# Mutating a nanobody against a Gilliamella antitermination protein

Target, an antitermination protein from Gilliamella: MLLEYAITMVDPKSVNLLFTASTTKGQFTKSDVMVSLGILQSRCPFGLSLILAKYQKDKSSRERALSILKQECSASIPYHVRKTASKKLNLVIHTLCNLVINDYSRTADTVILPCRCRGRGLVNGNVCTRCHGNGIRRISSVKIYNLMIGILDIEKTAWVRYWKPFYDELISKCEAAESEAAKEFKKITD

Starting nanobody, numbered sequentially along the chain: QVQLVESGGGLVQAGGSLRLSCAASESLSRFDVVGWFRQAPGPEREFVATITTNNGYPYYRNSVKGRFTISRDNAKNTVYLQMNNMKPEDTAVYYCAAIPAGSTKRLRELYYWGQGTQVTVSS

Predicted structure:
């Protein structure tokens, strides 16, 4: 079972759609999905938290995903980014990670400008290399830069060389965590 | 080999409270999750709540959110279900279930089950 489909099935905010049918013996039930998500929360807490924030718009999961990403960010922050942040390091980590979570959590139904794959996530049956299956564009480098200079003076050359690549690394960590959670969920549910 | 023993079931008036306990014969750390299911006449066993044993993350059936609280005491190898503001539709046999950590077997083959405890909510 696809994890995105499963979390839509059990979304408390979904109205009357996926669980109006009677259960039949041997079918994968809503209860089975809920238990599988419990197991997944034990094994892949970051990836599941991101997916719940993205597809259920669950605020509690967003807070958990943010907390985990801030730990990842703090552990992997490049020297030049850390030095420029200086005494504002905690604010910089918080701001970057919020931007990453906001950018990552966007879906085609919540954005004005879809990916060049026309919101499909696929190009000729393959995962789109621009959006990685999400069907939406990432927030532009210029927009992220303008938000960051509101809290910290960052030279444009340092932004391109050190900051933006680090932001992209954090996005990649989110994508890897989601992929790992989806793979583990498939093992649990197969 | 793993044994789960439920206790705390009984009769309660609507609006009342009960606390169920599930004592495990082994350390809770051997499980990914421990939880509660219930079965009323006719329907299949339904999910009520789970808790992760390593960090205490709860998941609830939507109909019990805000009324039921699952918790764990790793020192006592025990998981609790506090049931408040109980309703007649909560009447069921309640089963403790546990899922071994790190297993790659099929979901329904993973469960250890208790014997169940009857909960009856009168109008």
């Amino acid at each position: 079972m696809l994890l995105e489909y499963a979390i839509t099935m059990v979304d408390p905010k979904s109205v009357n759609l996926l669980f109006t049918a009677s259960t039949t013996k041997g079918q994968f039930t809503k209860s089975d999905v809920m238990v599988s998500l419990g197991i997944l929360q034990s094994r892949c807490p970051f990836g599941l938290s991101l997916i719940l924030a993205k597809y259920q718009k669950d605020k509690s999961s967003r807070e958990r995903a943010l907390s985990i990403l801030k730990q990842e960010c703090s552990a992997s922050i490049p020297y030049h980014v850390r030095k420029t942040a200086s005494k504002k390091l905690n604010l910089v980590i918080h701001t970057l990670c919020n931007l990453v979570i906001n950018d990552y959590s966007r879906t085609a139904d919540t954005v004005i400008l879809p990916c060049r794959c026309r919101g499909r996530g696929l190009v000729n049956g393959n995962v789109c290399t621009r959006c990685h299956g999400n069907g939406i564009r990432r927030i532009s480098s210029v927009k992220i830069y303008n938000l960051m200079i509101g809290i910290l003076d960052i030279e444009k050359t340092a932004w391109v060389r050190y900051w933006k690549p680090f932001y992209d690394e954090l996005i990649s960590k989110c994508e890897a965590a989601e992929s790992e959670a989806a793979k583990e969920f498939k093992k649990i549910t197969d | 080999q793993v044994q789960l023993v439920e206790s705390g079931g009984g009769l309660v008036q609507a609006g009342g409270s009960l606390r169920l306990s599930c004592a495990a014969s082994e350390s809770l750390s051997r499980f990914d999750v421990v939880g509660w299911f219930r079965q009323a006449p006719g329907p299949e066993r339904e999910f009520v709540a789970t808790i992760t044993t390593n960090n205490g993350y709860p998941y609830y059936r939507n109909s019990v959110k805000g009324r039921f609280t699952i918790s764990r005491d790793n020192a006592k190898n025990t998981v609790y279900l506090q049931m408040n503001n109980m309703k007649p539709e909560d009447t069921a046999v309640y089963y403790c279930a546990a899922i071994p950590a790190g297993s790659t077997k099929r979901l329904r083959e993973l469960y250890y089950w208790g014997q169940g405890t009857q909960v009856t909510v009168s109008s």

All structures and outcomes described here were computed, and none was measured.

## Step 1: D32Y and Y57L

D32Y with Y57L was a large loss for predicted binding against the starting design, which stayed the reference. In CDR1, the binder's D32 had rested against target I39 and S42, hydrogen-bonded to that serine and formed a salt bridge with target R43. In CDR2, Y57 had lain against target Q41 and R64. The mutant could not be placed reliably. Losing either the charge pair or the broad aromatic surface could have been responsible.

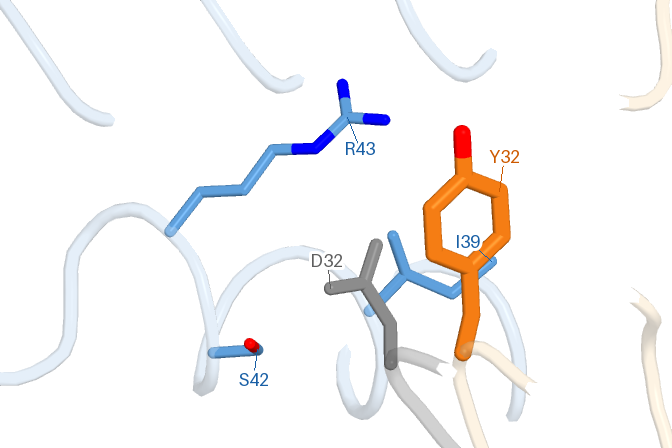
The D32Y site with target I39, S42 and R43, showing the old side chain in gray, the new one in orange and the target residues in blue. Throughout, dashed lines are the polar contacts of just the one model drawn; the text follows the consensus of the predictions, so the two can differ.

## Step 2: G102D

The G102D variant was predicted to bind more tightly than the reference, and replaced it. This CDR3 glycine had only grazed target R43, and the aspartate found no stable partner. The interface changed elsewhere: binder N55 and the backbone of P58 gained hydrogen bonds to target Q41, and binder Y57 reached target P45. Meanwhile, binder D32 let go of target S42, and binder Y59 left target G38. Replacing a flexible glycine may have altered how the loops settled, but any such effect was indirect.

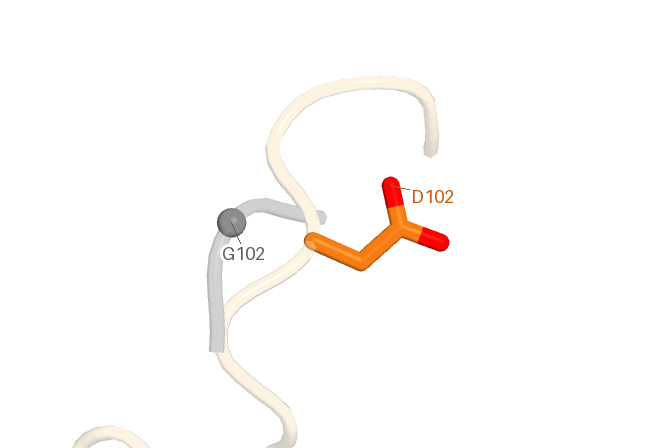
G102D, with the old binder laid onto the new pose and no target residue near enough to draw.

## Step 3: L28F

With L28F on the binder, computed binding was flat against the reference. Neither leucine nor phenylalanine at this CDR1 position engaged the target consistently, so the larger ring apparently had nothing to add. The mutation was set aside.

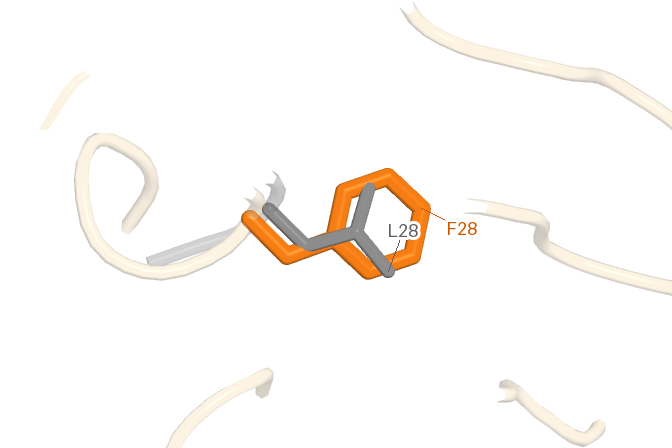
The L28F site, with no target residue within drawing distance.

## Step 4: N54R and P58T

N54R with P58T registered as a large predicted loss of affinity and was dropped. Both sites lay in CDR2. N54 had sat against target S42, hydrogen-bonding to its side chain and backbone, while the backbone of P58 had bonded to target Q41. No dependable complex emerged for the mutant. Arginine may have fitted poorly in a small polar site, or the loop may have needed proline's rigidity; this pair could not separate the two ideas.

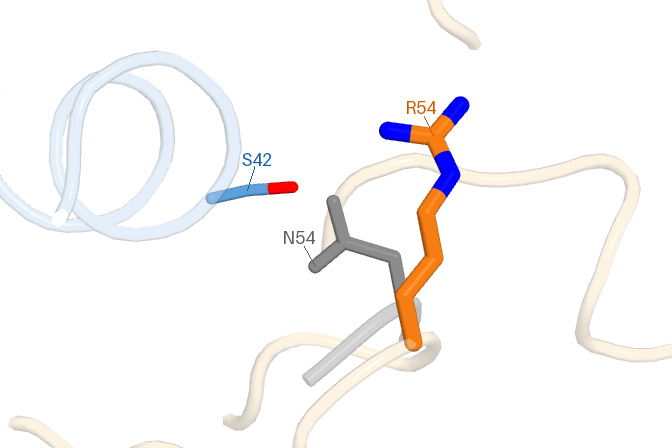
The binder's N54R mutation beside target S42.

## Step 5: T52S and P100R

T52S with P100R was a gain for modelled binding, and both entered the reference. In CDR2, T52 had leaned on target Q41 and S42. Serine stayed against S42 and now hydrogen-bonded to it, perhaps because shedding the methyl group freed the hydroxyl to turn. The backbone of binder D32 also bonded to target S42, and binder Y59 regained target G38 as binder V33 lost it. Position 100 in CDR3 had no lasting contact before or after. The contacts thus pointed toward the serine, although P100R could have helped by reshaping its loop.

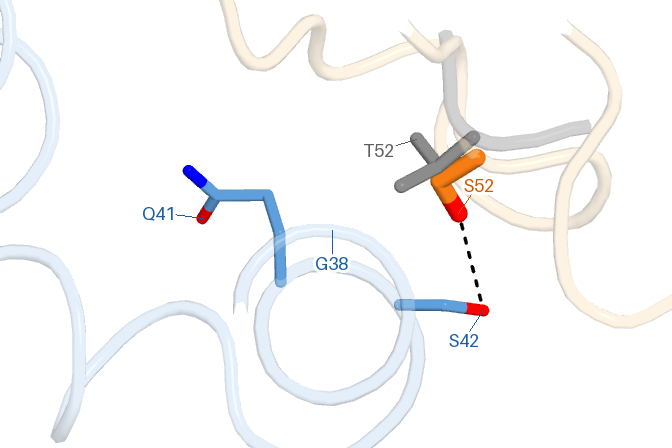
T52S with target G38, Q41 and S42.

## Step 6: L28F, N54S and Y111R

The variant carrying L28F, N54S and Y111R was predicted to bind more tightly and became the reference. In CDR3, Y111 had touched target V35 and hydrogen-bonded to the target's D32. Arginine kept the valine contact and made a salt bridge with that aspartate, a natural fit for a long cationic side chain where an acid adjoins a hydrophobic patch.

Binder S54 still bonded to the side chain of target S42, though no longer to its backbone, which binder N55 picked up. Binder F28 remained unengaged. Binder R61 gained target M34, and binder A101 took over target I39 from I99, while binder L107 left the target's F28. The salt bridge was a plausible source of the gain, but Y111R was not tested alone.

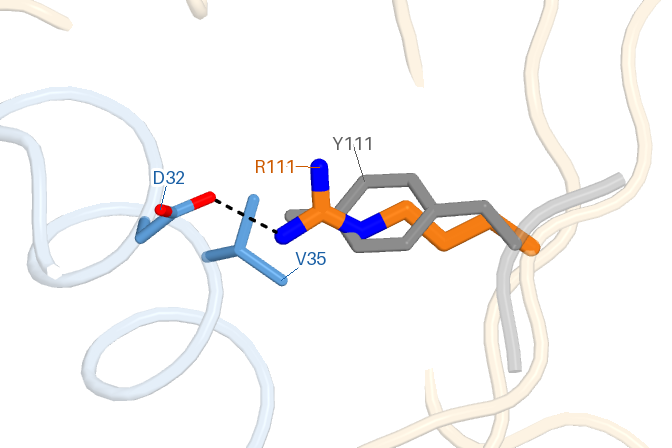
Y111R with the target's D32 and V35.

## Step 7: D32K, Y57F and R111P

With D32K, Y57F and R111P, predicted binding fell sharply, and the reference stood. The mutant had no trustworthy placement, leaving only the old contacts to reason from. D32K put a positive charge where an acid had paired with target R43. R111P removed the partner of the target's D32 and constrained the CDR3 backbone. Y57F kept the ring that had met target Q41, P45 and R64, so it looked the mildest change, though its share was unknown.

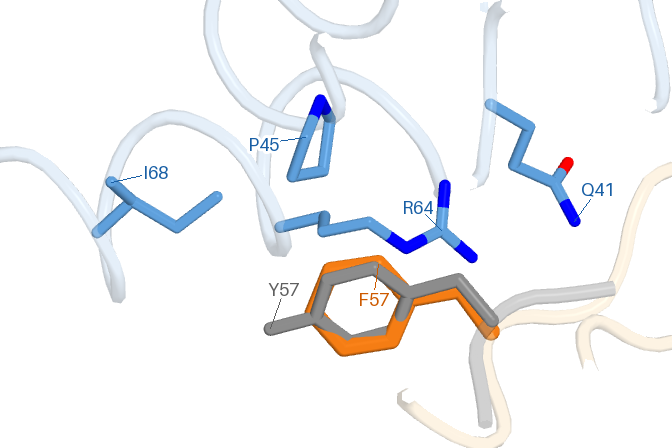
Y57F among target Q41, P45, R64 and I68.

## Step 8: S54R

S54R came out as making little difference to predicted affinity and was not kept. The serine's hydrogen bond to target S42 disappeared, and the arginine lay near the like charge of target R43. Both changes looked unfavorable, so the local contacts did not explain the tolerance. The result cast more suspicion on P58T in step 4, although the surrounding sequence had changed since then.

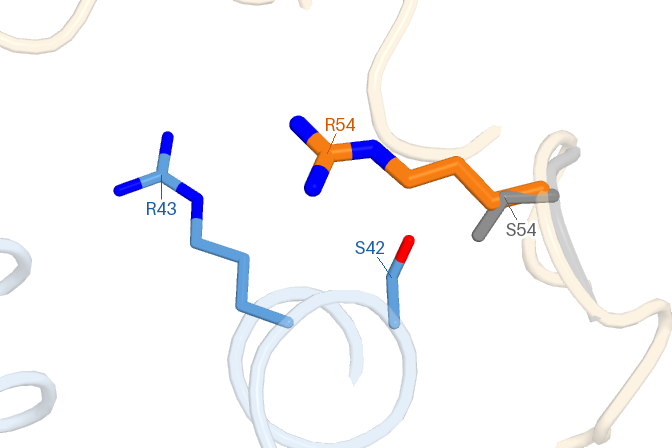
S54R next to target S42 and R43.

## Step 9: D32E

D32E on the binder was neutral for computed binding, and aspartate stayed. Glutamate preserved the salt bridge to target R43, while exchanging the contact with target I39 and the backbone hydrogen bond to target S42 for packing against S42 and R43. This suggested that the negative charge mattered more than the exact reach of the side chain.

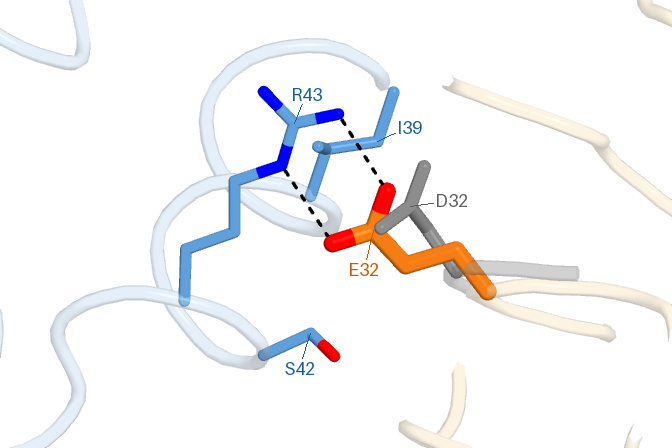
The binder's D32E mutation with target I39, S42 and R43.

## Step 10: P58Q, Y59Q and I99F

The P58Q, Y59Q and I99F variant was predicted to bind far less tightly than the reference and was discarded. Binder Y59 had covered M34, L37 and G38 on a target helix. Glutamine hydrogen-bonded to the helix backbone but kept only the packing against M34. Binder Q58 lost the backbone bond to target Q41, whereas F99 in CDR3 still met target V35. The whole binder shifted, and its framework F47 came off V35. The new polar bonds seemed a poor substitute for aromatic packing, though no single mutation could be blamed.

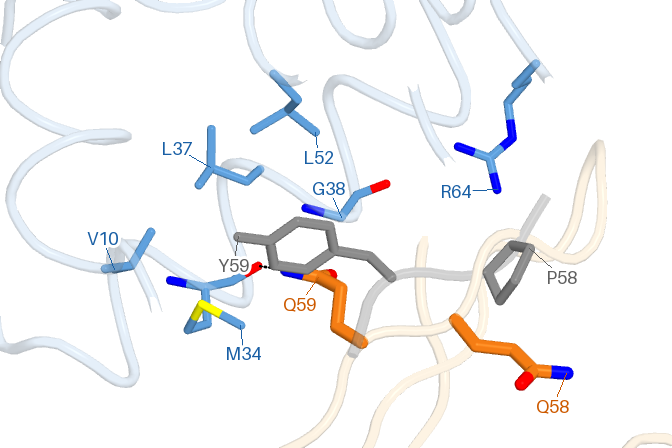
Y59Q and P58Q with target V10, M34, L37, G38, L52 and R64.

## Step 11: S54T and E109D

S54T and E109D left modelled binding level with the reference, and neither was adopted. Threonine supplied a hydroxyl just as serine had, preserving the hydrogen bond to target S42. At CDR3 position 109, neither acid had a persistent partner on the target.

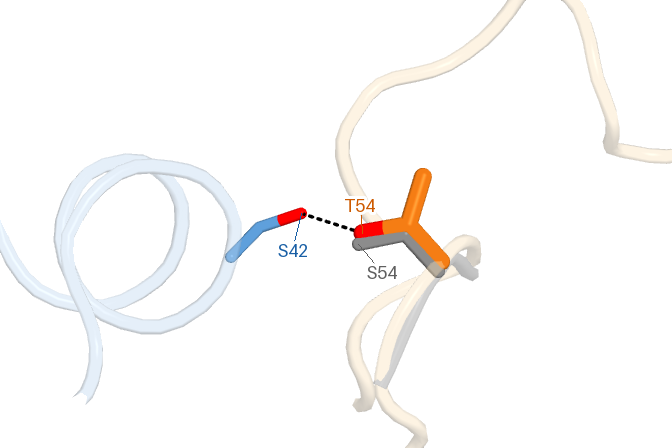
S54T beside target S42.

## Step 12: V33L, Y59V and R108K

V33L, Y59V and R108K together signalled a large drop in expected affinity, so the reference was unchanged. In CDR1, leucine kept target I39 and added target G38. Valine at binder position 59, however, only brushed target M34 and G38 and no longer reached L37. In CDR3, R108 had been marginal to the interface, and lysine held no contact. Hydrogen bonds from binder N55 to target S42 and binder P58 to target Q41 also went, suggesting that shrinking Y59 may have loosened the neighboring stretch of CDR2.

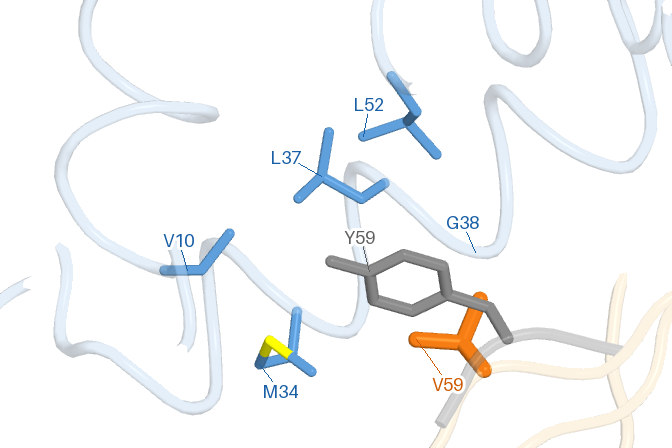
Y59V with target V10, M34, L37, G38 and L52.

## Step 13: N55R and Y59S

N55R with Y59S was a heavy loss for predicted binding and was not carried forward. Binder N55 had hydrogen-bonded to the backbone of target Q41 and S42, an arrangement suited to a short amide. Serine at 59 was presumably too small to cover the patch around target M34. The mutant's position on the target was uncertain, and either change could have contributed.

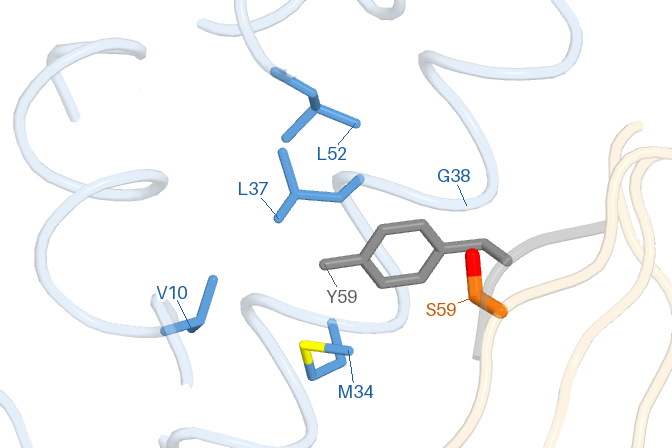
Y59S with target V10, M34, L37, G38 and L52.

## Step 14: S52T and K105L

The S52T and K105L variant was computed to bind much more weakly than the reference and was rejected. It gave no convincing bound arrangement. Binder S52 had touched and hydrogen-bonded to target S42, whereas K105 in CDR3 had no regular contact. The restored methyl group might have crowded S42, but earlier designs had docked with threonine here. An effect of K105L on loop shape was also possible, and the contacts did not account for so large a fall.

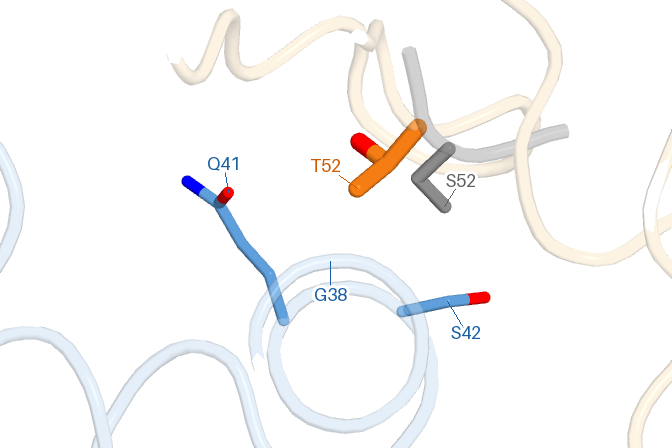
S52T with target G38, Q41 and S42.

## Step 15: Y57A, P58W and A101F

With Y57A, P58W and A101F, predicted binding went down, and the reference held. Binder A57 retained target Q41 but lost target P45 and R64. W58 kept the backbone bond to Q41 and added contacts with target S60 and R64, so that bond did not require proline. In CDR3, F101 met target R43 and I188 instead of I39. Binder S54 lost its bond to target S42, and binder N55 its bond to target Q41. The added bulk apparently did not repay what was given up.

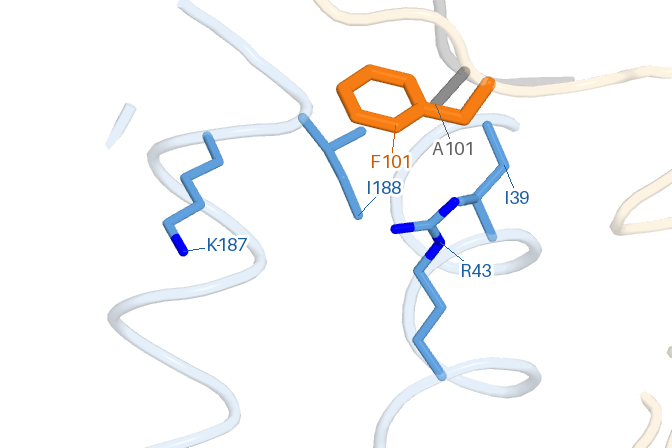
A101F with target I39, R43, K187 and I188.

## Step 16: D32Y, N55Q and I99F

D32Y, N55Q and I99F registered as a steep loss of modelled affinity, and none was retained. Binder Y32 still lay against target I39 but could not form the salt bridge to target R43. Q55, a methylene longer than asparagine, lost the bonds to the target backbone and only skimmed Q41, S42 and P45. F99 again kept target V35, while binder S52 lost its bond to target S42. Erosion of this polar network seemed the likeliest explanation, although a cost from I99F could not be excluded.

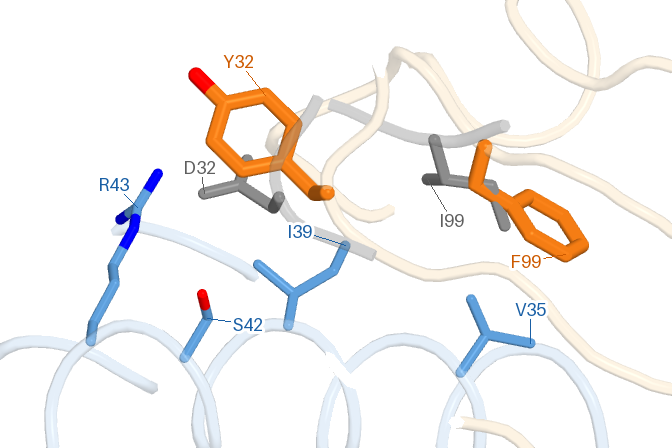
D32Y and I99F with target V35, I39, S42 and R43.

## Step 17: A101S

A101S was neutral for predicted binding and was not taken up. The CDR3 serine gave up alanine's contact with target I39, but binder I99 took it over. Elsewhere, binder K65 gained a hydrogen bond to target S60 as binder S54 lost its bond to target S42. These exchanges may have roughly cancelled.

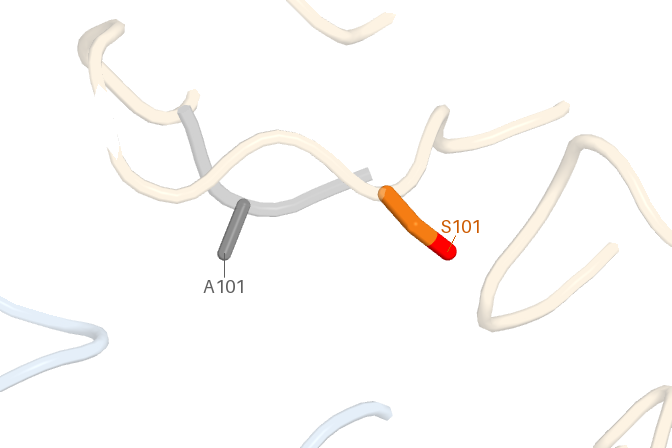
A101S, with the old binder overlaid on the new pose and no target residue close enough to show.

## The final design

The best design was the reference established in step 6: QVQLVESGGGLVQAGGSLRLSCAASESFSRFDVVGWFRQAPGPEREFVATISTSNGYPYYRNSVKGRFTISRDNAKNTVYLQMNNMKPEDTAVYYCAAIRADSTKRLRELRYWGQGTQVTVSS

It carried L28F, T52S, N54S, P100R, G102D and Y111R. Its predicted binding was far better than that of the starting nanobody, and its interface was modelled with confidence.

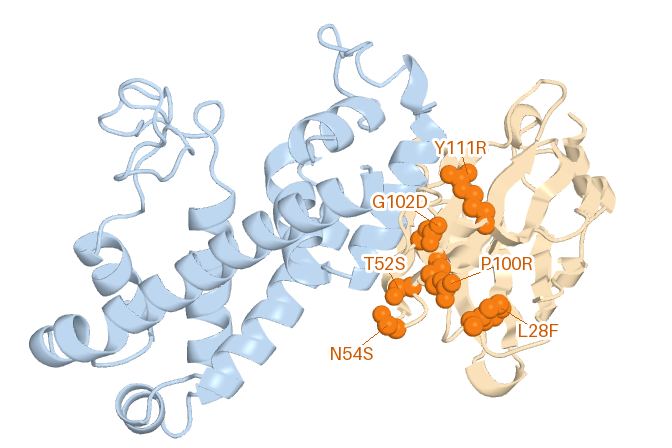
The whole final complex, with the target in pale blue, the binder in pale orange and the side chains that differ from the start as orange spheres.

## What this target wants from a binder

The predictions favored hydrophobic cover along the target helix from M34 to I39. Binder Y59 lay over target M34, L37 and G38; binder F37, F47 and I99 gathered around target V35; and binder V33 and A101 met target I39. A large aromatic seemed preferable at binder position 59, and probably at 57, although both were only ever mutated alongside other sites.

On either side of that patch, the favored designs offered complementary charges: aspartate or glutamate at binder 32 for target R43, and arginine at binder 111 for the target's D32. Around target Q41 and S42, they used short polar side chains, serine at binder 52 and asparagine at 55, together with the backbone of P58. Binder position 54 accepted serine, threonine or arginine, and the single changes at 28 and 101 made little difference.

The predictions disfavored combinations that removed those charge pairs, shrank binder Y57 or Y59, lengthened N55 or replaced P58. New contacts did not rescue variants that gave up the aromatic packing or the polar network around target Q41, S42 and R43.